# Nanobody variants against an archaeal helix-turn-helix protein

The target is the RNA polymerase III subunit RPC82-related helix-turn-helix domain-containing protein from Candidatus Bathyarchaeota archaeon.

Target sequence: MEQLKKITNMDKVTLALLLEEGKARISDIQFHVTLSRRQIRSALTTLVHQEMVIYETSTANYMLI

Starting nanobody, numbered sequentially along the chain: EVQLVESGGGLVQPGGSLTLSCAASGFTFSGLLMAWYRQAPGKKRELVAFIKEDGDTGYMDSVKGRFTISRDNAKNSVYLQMNSLRAEDTAVYYCAAVNRVLPSHSWGQGTLVTVSS

This is the structural model for those sequences.
């Protein structure tokens, strides 16, 4: 119970971005996690707000800083 | 520039044990999320285990109970203890770090683990 509360969707998406060598589209991230596209986008939006991730509009890639 | 250096890989028999180390230089280790990934020949890289800044850990299902990730902040190091090794654990193992306080990430160059008779 306690450990499940400490593994967030943001953690899962961060680890998936690492797996994609720091750069991925939502569809690429979805391959590595059991999250819906909506959940992934929500986590990415938060990560962008926190300046952990940059979104590149021209390619639709999210990039871990 | 920060660097991660993996070590401890080698040839080991099935059922054997091996400890991998990852030493970090050039940044504050205690604030990092650390992870081990592996890549077998001809396969995609996969997450093996991670350890958060506060010590919380996670493992892929196939290694739970056999592998243990740990960190030693005084030595700027993270470790992967691998027990009950199997042929399917053969891979190059990579250490990765994410700084979530001053955003950045780094990869090591990898260390080879071969599990064979």
């Amino acid at each position: 119970m306690e450990q499940l509360k400490k593994i967030t969707n943001m953690d899962k998406v961060t680890l998936a971005l690492l797996l994609e060598e720091g750069k991925a589209r939502i569809s690429d991230i979805q391959f590595h996690v059991t999250l819906s596209r909506r959940q992934i986008r929500s986590a990415l939006t938060t990560l962008v707000h926190q300046e952990m991730v940059i979104y590149e509009t021209s390619t639709a890639n999210y990039m871990l800083i | 520039e920060v660097q991660l250096v993996e070590s401890g890989g080698g040839l080991v028999q099935p059922g054997g044990s091996l400890t991998l180390s990852c030493a970090a230089s050039g940044f504050t280790f205690s604030g990092l999320l650390m992870a081990w990934y592996r890549q077998a020949p001809g396969k995609k890289r996969e997450l093996v285990a991670f350890i958060k800044e506060d010590g919380d850990t996670g493992y892929m299902d196939s290694v739970k109970g056999r592998f243990t990730i740990s960190r030693d902040n005084a030595k700027n190091s993270v470790y992967l203890q691998m027990n009950s090794l199997r042929a399917e654990d053969t891979a190059v193992y990579y250490c990765a770090a994410v700084n979530r306080v001053l955003p950045s990430h780094s990869w090591g160059q990898g260390t080879l683990v071969t599990v064979s008779s």

All structures and effects described here are computed rather than measured, and each outcome reflects how a structure prediction rates the interface.

## Aspartate in place of Gly31

Gly31 lies in the binder's CDR1 and has no consistent contact with the target. With aspartate there, predicted affinity rises sharply, and this design becomes the template for further mutations.

Asp31 makes no lasting contact either, so the contacts do not explain the gain. Replacing a flexible glycine may steady the loop, or the negative charge may suit the target at longer range.

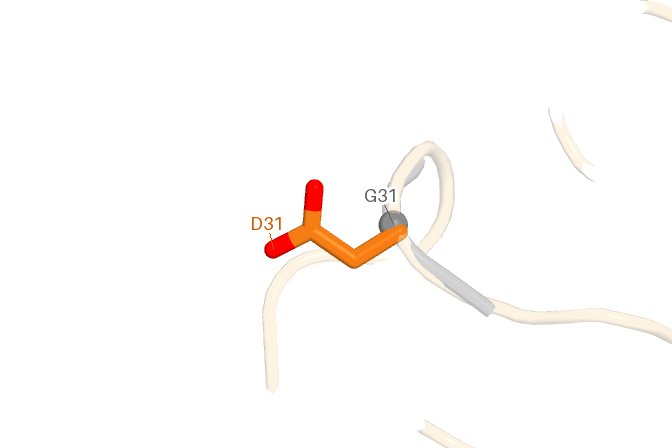
Aspartate (orange) in place of Gly31 (gray), with no target residue (blue in other close-ups) near enough to be drawn. Here and below, any dashes link polar atoms that lie close in one sampled model; some don't hold up in repeat predictions, and the text doesn't count them.

## Tyrosine in place of Ala96, methionine in place of His105

Both of these CDR3 residues rest against target Leu18. His105 also touches target Leu64 and hydrogen-bonds to the backbone of target Ile65. The double mutation comes out far behind in the prediction and is dropped.

The model cannot place this binder reliably. Tyrosine may be too large for the space alanine occupies, or the histidine ring may be missed.

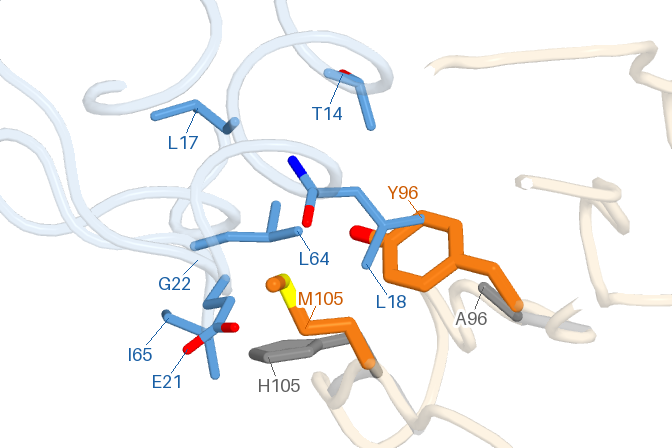
Tyr96 and Met105 overlaid on the template's pose, near target Thr14, Leu18, Leu64 and Ile65.

## Isoleucine in place of Val98, methionine in place of His105

Val98 in CDR3 sits against Thr14 and Leu18 on a target helix, while His105 spans target Leu18, Leu64 and Ile65. This pair is computed to be strongly unfavorable, so the template stands.

Again there is no dependable pose to inspect. Methionine at 105 is common to both setbacks and therefore suspect, but each time its partner also adds bulk beside target Leu18.

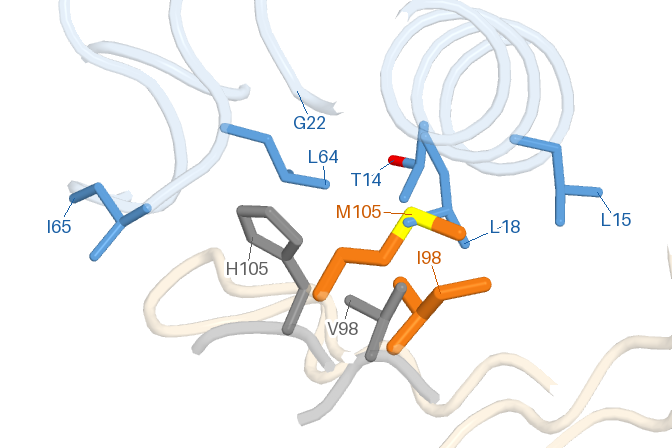
Ile98 and Met105 overlaid on the template's pose, near target Thr14, Leu18, Leu64 and Ile65.

## Leucine in place of Val98, tyrosine in place of Ser104

Val98 covers target Thr14 and Leu18, whereas Ser104, further along CDR3, only grazes target Ile65. The design is predicted to bind much more weakly and is set aside.

Leu98 keeps target Thr14 but loses Leu18, and Tyr104 gains nothing for its size. The binder's His105 also gives up its hydrogen bonds to target Ile65, which suggests that one or both larger side chains push the loop out of position.

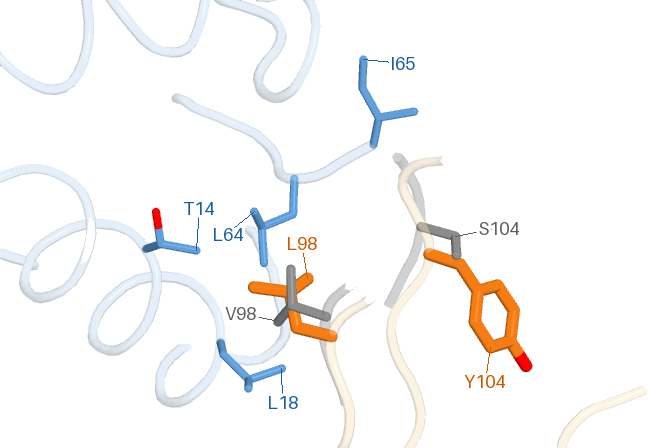
Leu98 and Tyr104 with target Thr14, Leu18, Leu64 and Ile65.

## Tryptophan in place of Ala96

The binder's Ala96, whose methyl group meets target Leu18, is now mutated alone. Predicted affinity falls steeply, and alanine stays.

No trustworthy complex emerges. The likely cause is crowding, with too little room for an indole against the target helix. That reading also fits the earlier design carrying tyrosine here.

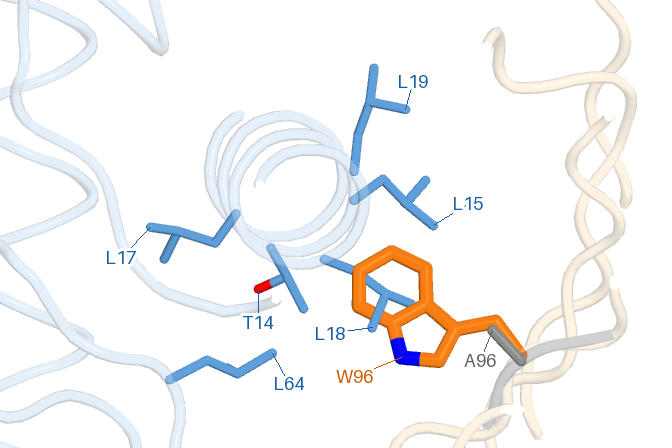
Trp96 overlaid on the template's pose, among target Thr14, Leu15, Leu18, Leu19 and Leu64.

## Glutamine in place of Asp56

Asp56 in CDR2 lies against target Lys6. Glutamine is predicted to be harmless but offers no advantage, and the template keeps aspartate.

Gln56 leans on target Lys5 and hydrogen-bonds to the backbone of target Lys6. Despite these two lysines, the position appears not to need a negative charge.

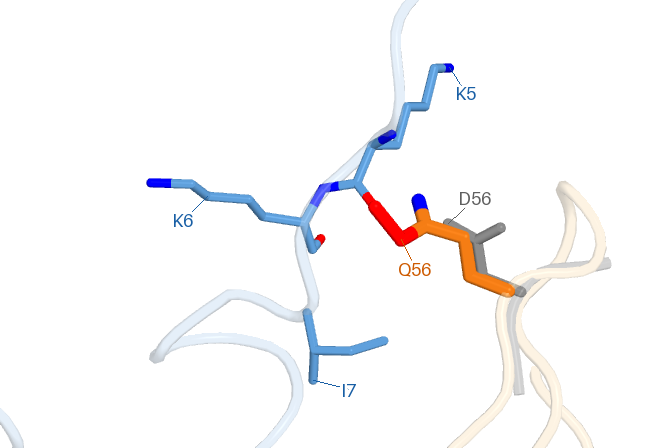
Gln56 beside target Lys5, Lys6 and Ile7.

## Tyrosine in place of Gly58

Gly58, also in CDR2, just brushes target Ile7. The tyrosine design comes out level in the prediction and is not carried forward.

The ring reaches target Ile7 and Lys12. Binder Leu33 and Tyr37 gain packing against target Leu15, and binder Phe50 against target Asp11. Meanwhile, CDR3 residues Ala96 and Val98 lose target Leu18, and His105 loses its main-chain pairing with target Ile65. Gains on one side seem to cancel losses on the other.

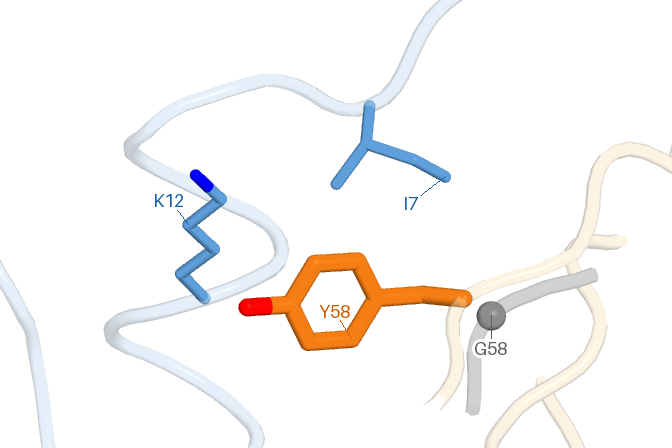
Tyr58 with target Ile7 and Lys12.

## Glutamate in place of Lys52

Lys52 in CDR2 lies along target Asp11, forms a salt bridge with it and hydrogen-bonds to the backbone of target Lys6. Reversing its charge is predicted to be very harmful, so lysine is retained.

The variant has no reliable docking arrangement. Glutamate would probably repel target Asp11, and its carboxylate cannot donate the hydrogen bond that lysine supplies.

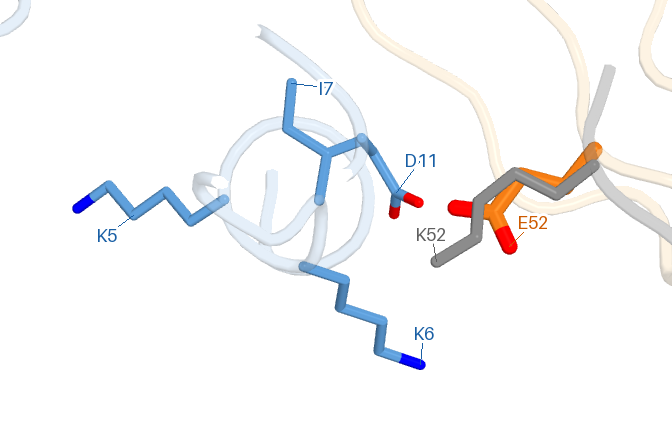
Glutamate in place of Lys52, with target Lys5, Lys6, Ile7 and Asp11.

## Alanine in place of Leu32, valine in place of Met34

Neither of these CDR1 residues is in regular contact with the target. Making both smaller is predicted to be helpful, and the design becomes the template, with Asp31 retained.

Ala32 and Val34 also stay off the interface, but Leu33 between them now settles against target Thr14 and Leu15. Framework Arg45 gains a salt bridge to target Glu21. The mutations plausibly act indirectly, adjusting how CDR1 sits, although their shares cannot be separated.

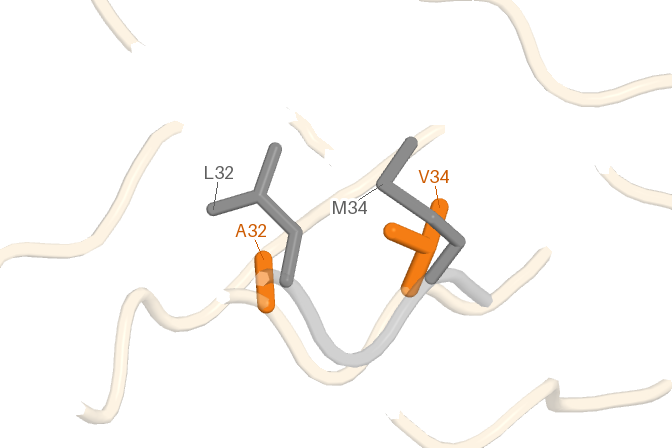
Ala32 and Val34 in the binder, with no target residue near enough to be drawn.

## Asparagine in place of Ser104

The binder's Ser104 makes only glancing contact with target Ile65. With asparagine, predicted affinity is essentially unchanged, and serine stays.

Asn104 touches the same residue just as lightly, so a small polar side chain here probably contributes little.

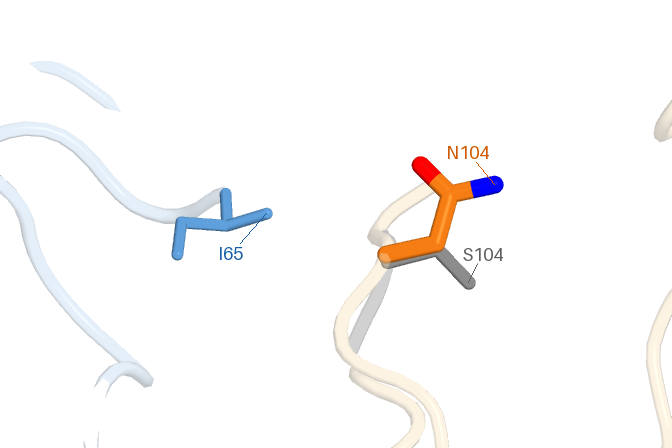
Asn104 beside target Ile65.

## Glycine in place of Pro103

Pro103 in CDR3 nestles against target Met52 and Ile65. Glycine is computed to be highly unfavorable and is not adopted.

Gly103 loses target Met52 and scarcely reaches Ile65, whose main-chain pairing with binder His105 also disappears. Proline likely provides both a nonpolar surface and a restraint on the loop, and glycine offers neither.

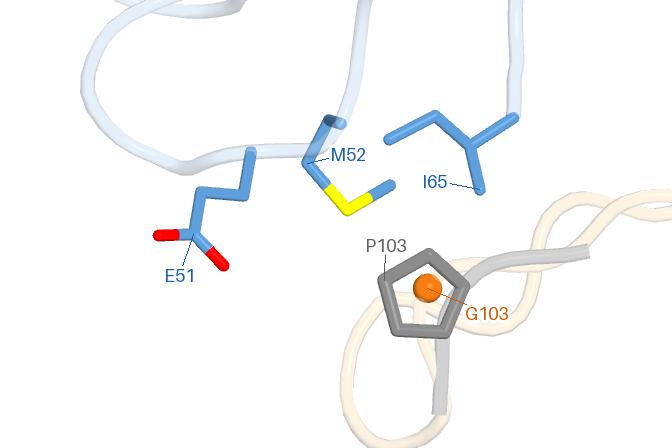
Glycine in place of Pro103, with target Glu51, Met52 and Ile65.

## Tyrosine in place of Lys52, methionine in place of Ala97

The binder's Lys52 engages target Asp11 and the Lys6 backbone, while Ala97 in CDR3 is only marginally in touch with target Leu18. The design comes out well behind in the prediction, leaving the template as it is.

Tyr52 still touches target Asp11 and hydrogen-bonds to it, but the salt bridge and the bond to target Lys6 are gone. Met97 remains marginal. Binder Ser104 gains a main-chain bond to target Ile65, while binder Leu33 loses target Thr14. Losing the positive charge would fit the glutamate result, though Met97 may contribute.

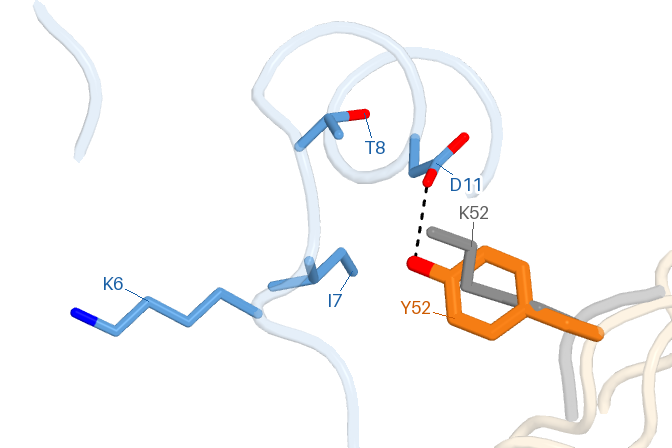
Tyr52 with target Lys6, Ile7, Thr8 and Asp11.

## Asparagine in place of Asp56

In the current template, Asp56 rests on target Lys5. Its uncharged counterpart is computed to be neutral in effect and is not kept.

Asn56 makes the same contact, again suggesting that the charge is dispensable.

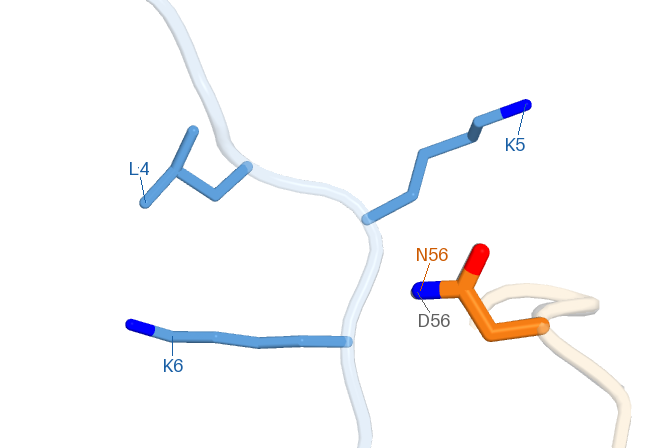
Asn56 near target Leu4, Lys5 and Lys6.

## Threonine in place of Val98

The binder's Val98 now contacts target Thr14, Leu18 and Leu64. Threonine is predicted to bind about as tightly, and valine remains in the template.

Thr98 only skims those residues, along with target Met52 and Ile65. However, binder Ser104 and His105 gain hydrogen bonds to the target backbone at Ile65 and Leu64, respectively, which may compensate. Threonine has nearly the shape of valine, so size may matter more here than hydrophobicity.

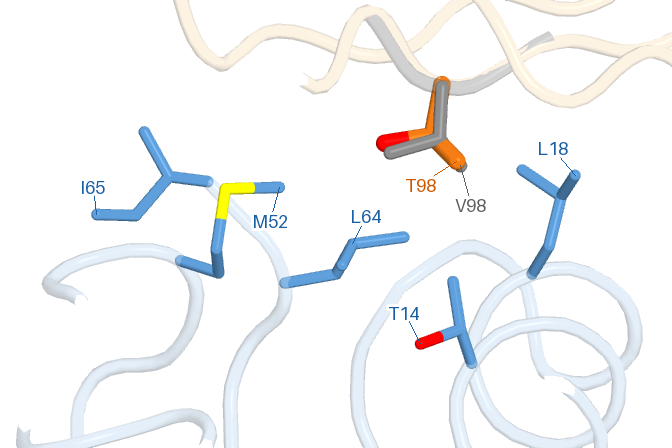
Thr98 among target Thr14, Leu18, Met52, Leu64 and Ile65.

## Valine in place of Ala97, histidine in place of Arg100

Within CDR3, Ala97 hardly meets target Leu18, whereas Arg100 forms a salt bridge with target Asp11 and lies against target Met52. Predicted affinity falls a long way, and both mutations are discarded.

The complex is too uncertain to read contacts from. Histidine is shorter than arginine and mostly uncharged, so it probably cannot maintain the salt bridge, but an effect of Val97 cannot be excluded.

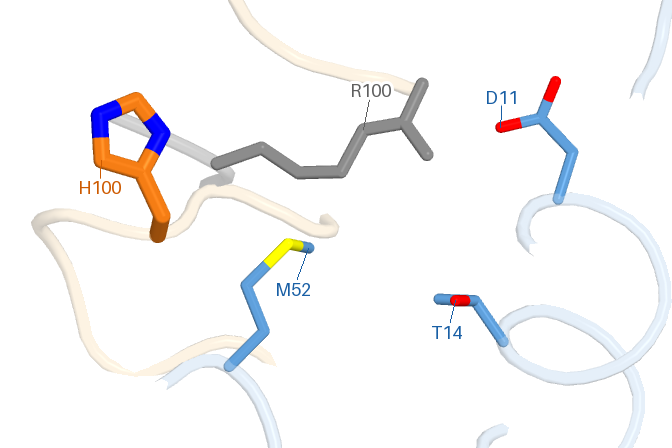
Histidine in place of Arg100, with target Asp11, Thr14 and Met52.

## Leucine in place of Asp56, tyrosine in place of Pro103

The binder's Asp56 touches target Lys5, and its Pro103 sits on target Met52 and Ile65. Together the mutations are predicted to be strongly harmful, and the template is unchanged.

Leu56 spreads across target Lys5, Lys6 and Ile7, while Tyr103 contacts target Glu51 and Met52 but leaves Ile65. Binder Lys52 and Trp107 lose their hydrogen bonds to the target backbone at Lys6 and Leu18, respectively. Given the glycine result, removing proline is the likelier cause, although Leu56 could be disturbing nearby Lys52.

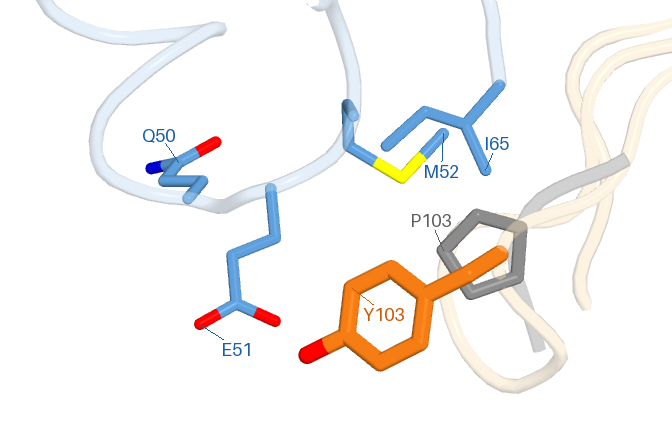
Tyr103 with target Gln50, Glu51, Met52 and Ile65.

## Serine in place of Asp56, tryptophan in place of His105

Asp56 contacts target Lys5, while His105 lies against target Leu18 and Leu64 and hydrogen-bonds to the target backbone at Ile65. This design comes out ahead in the prediction and becomes the template.

Ser56 touches target Lys6. Trp105 keeps both leucines, extends to target Glu21 and Gly22, and bonds to the target backbone at Leu64 instead of Ile65. The broader ring plausibly drives the gain, since the single mutations at 56 make little difference, but no design tests tryptophan alone.

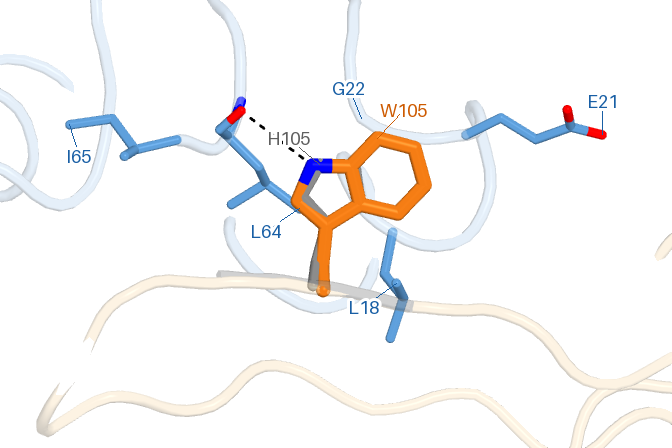
Trp105 with target Leu18, Glu21, Gly22, Leu64 and Ile65.

## What this target wants from a binder

The best design carries Asp31, Ala32, Val34, Ser56 and Trp105, and is predicted to bind much more tightly than the starting nanobody, with a confidently modelled interface.

Its sequence: EVQLVESGGGLVQPGGSLTLSCAASGFTFSDALVAWYRQAPGKKRELVAFIKEDGSTGYMDSVKGRFTISRDNAKNSVYLQMNSLRAEDTAVYYCAAVNRVLPSWSWGQGTLVTVSS

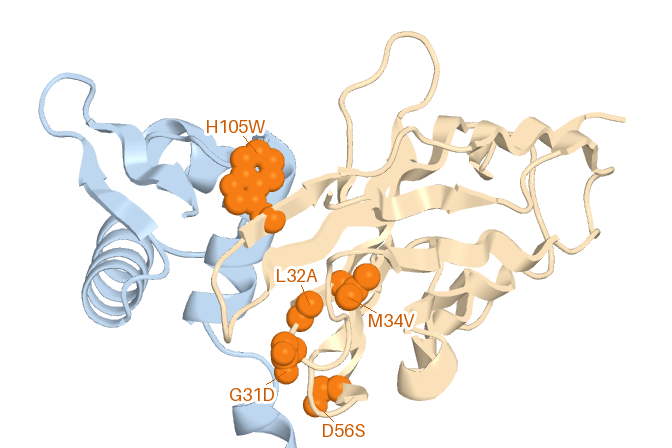
The whole final complex, with the target pale blue, the binder pale orange and side chains that differ from the start as orange spheres.

The predictions favor a largely nonpolar face over target Thr14, Leu15, Leu18 and Leu19. Binder Leu33, Tyr37, Leu47, Phe50 and Trp107 supply much of it, with Arg45 pairing with target Glu21, although none of these is varied here. Within that face, the favored binder residues are small: alanine at 96, and valine or threonine at 98.

Around target Asp11, the predictions favor positive charge from binder Lys52 and Arg100. Toward the target's C-terminus, they favor proline at binder position 103 and an aromatic ring at 105, with tryptophan in the best design. In CDR1, they favor Asp31 and the Ala32 and Val34 pair, despite the absence of steady target contacts.

Binder positions 56 and 104 tolerate modest polar substitutions, and 58 accepts tyrosine. The changes to avoid, on these predictions, are a bulky residue at 96, a negative charge at 52 and loss of Pro103. Paired mutations also argue, less conclusively, against enlarging 97 or 98, putting methionine at 105, or removing either positive charge beside target Asp11.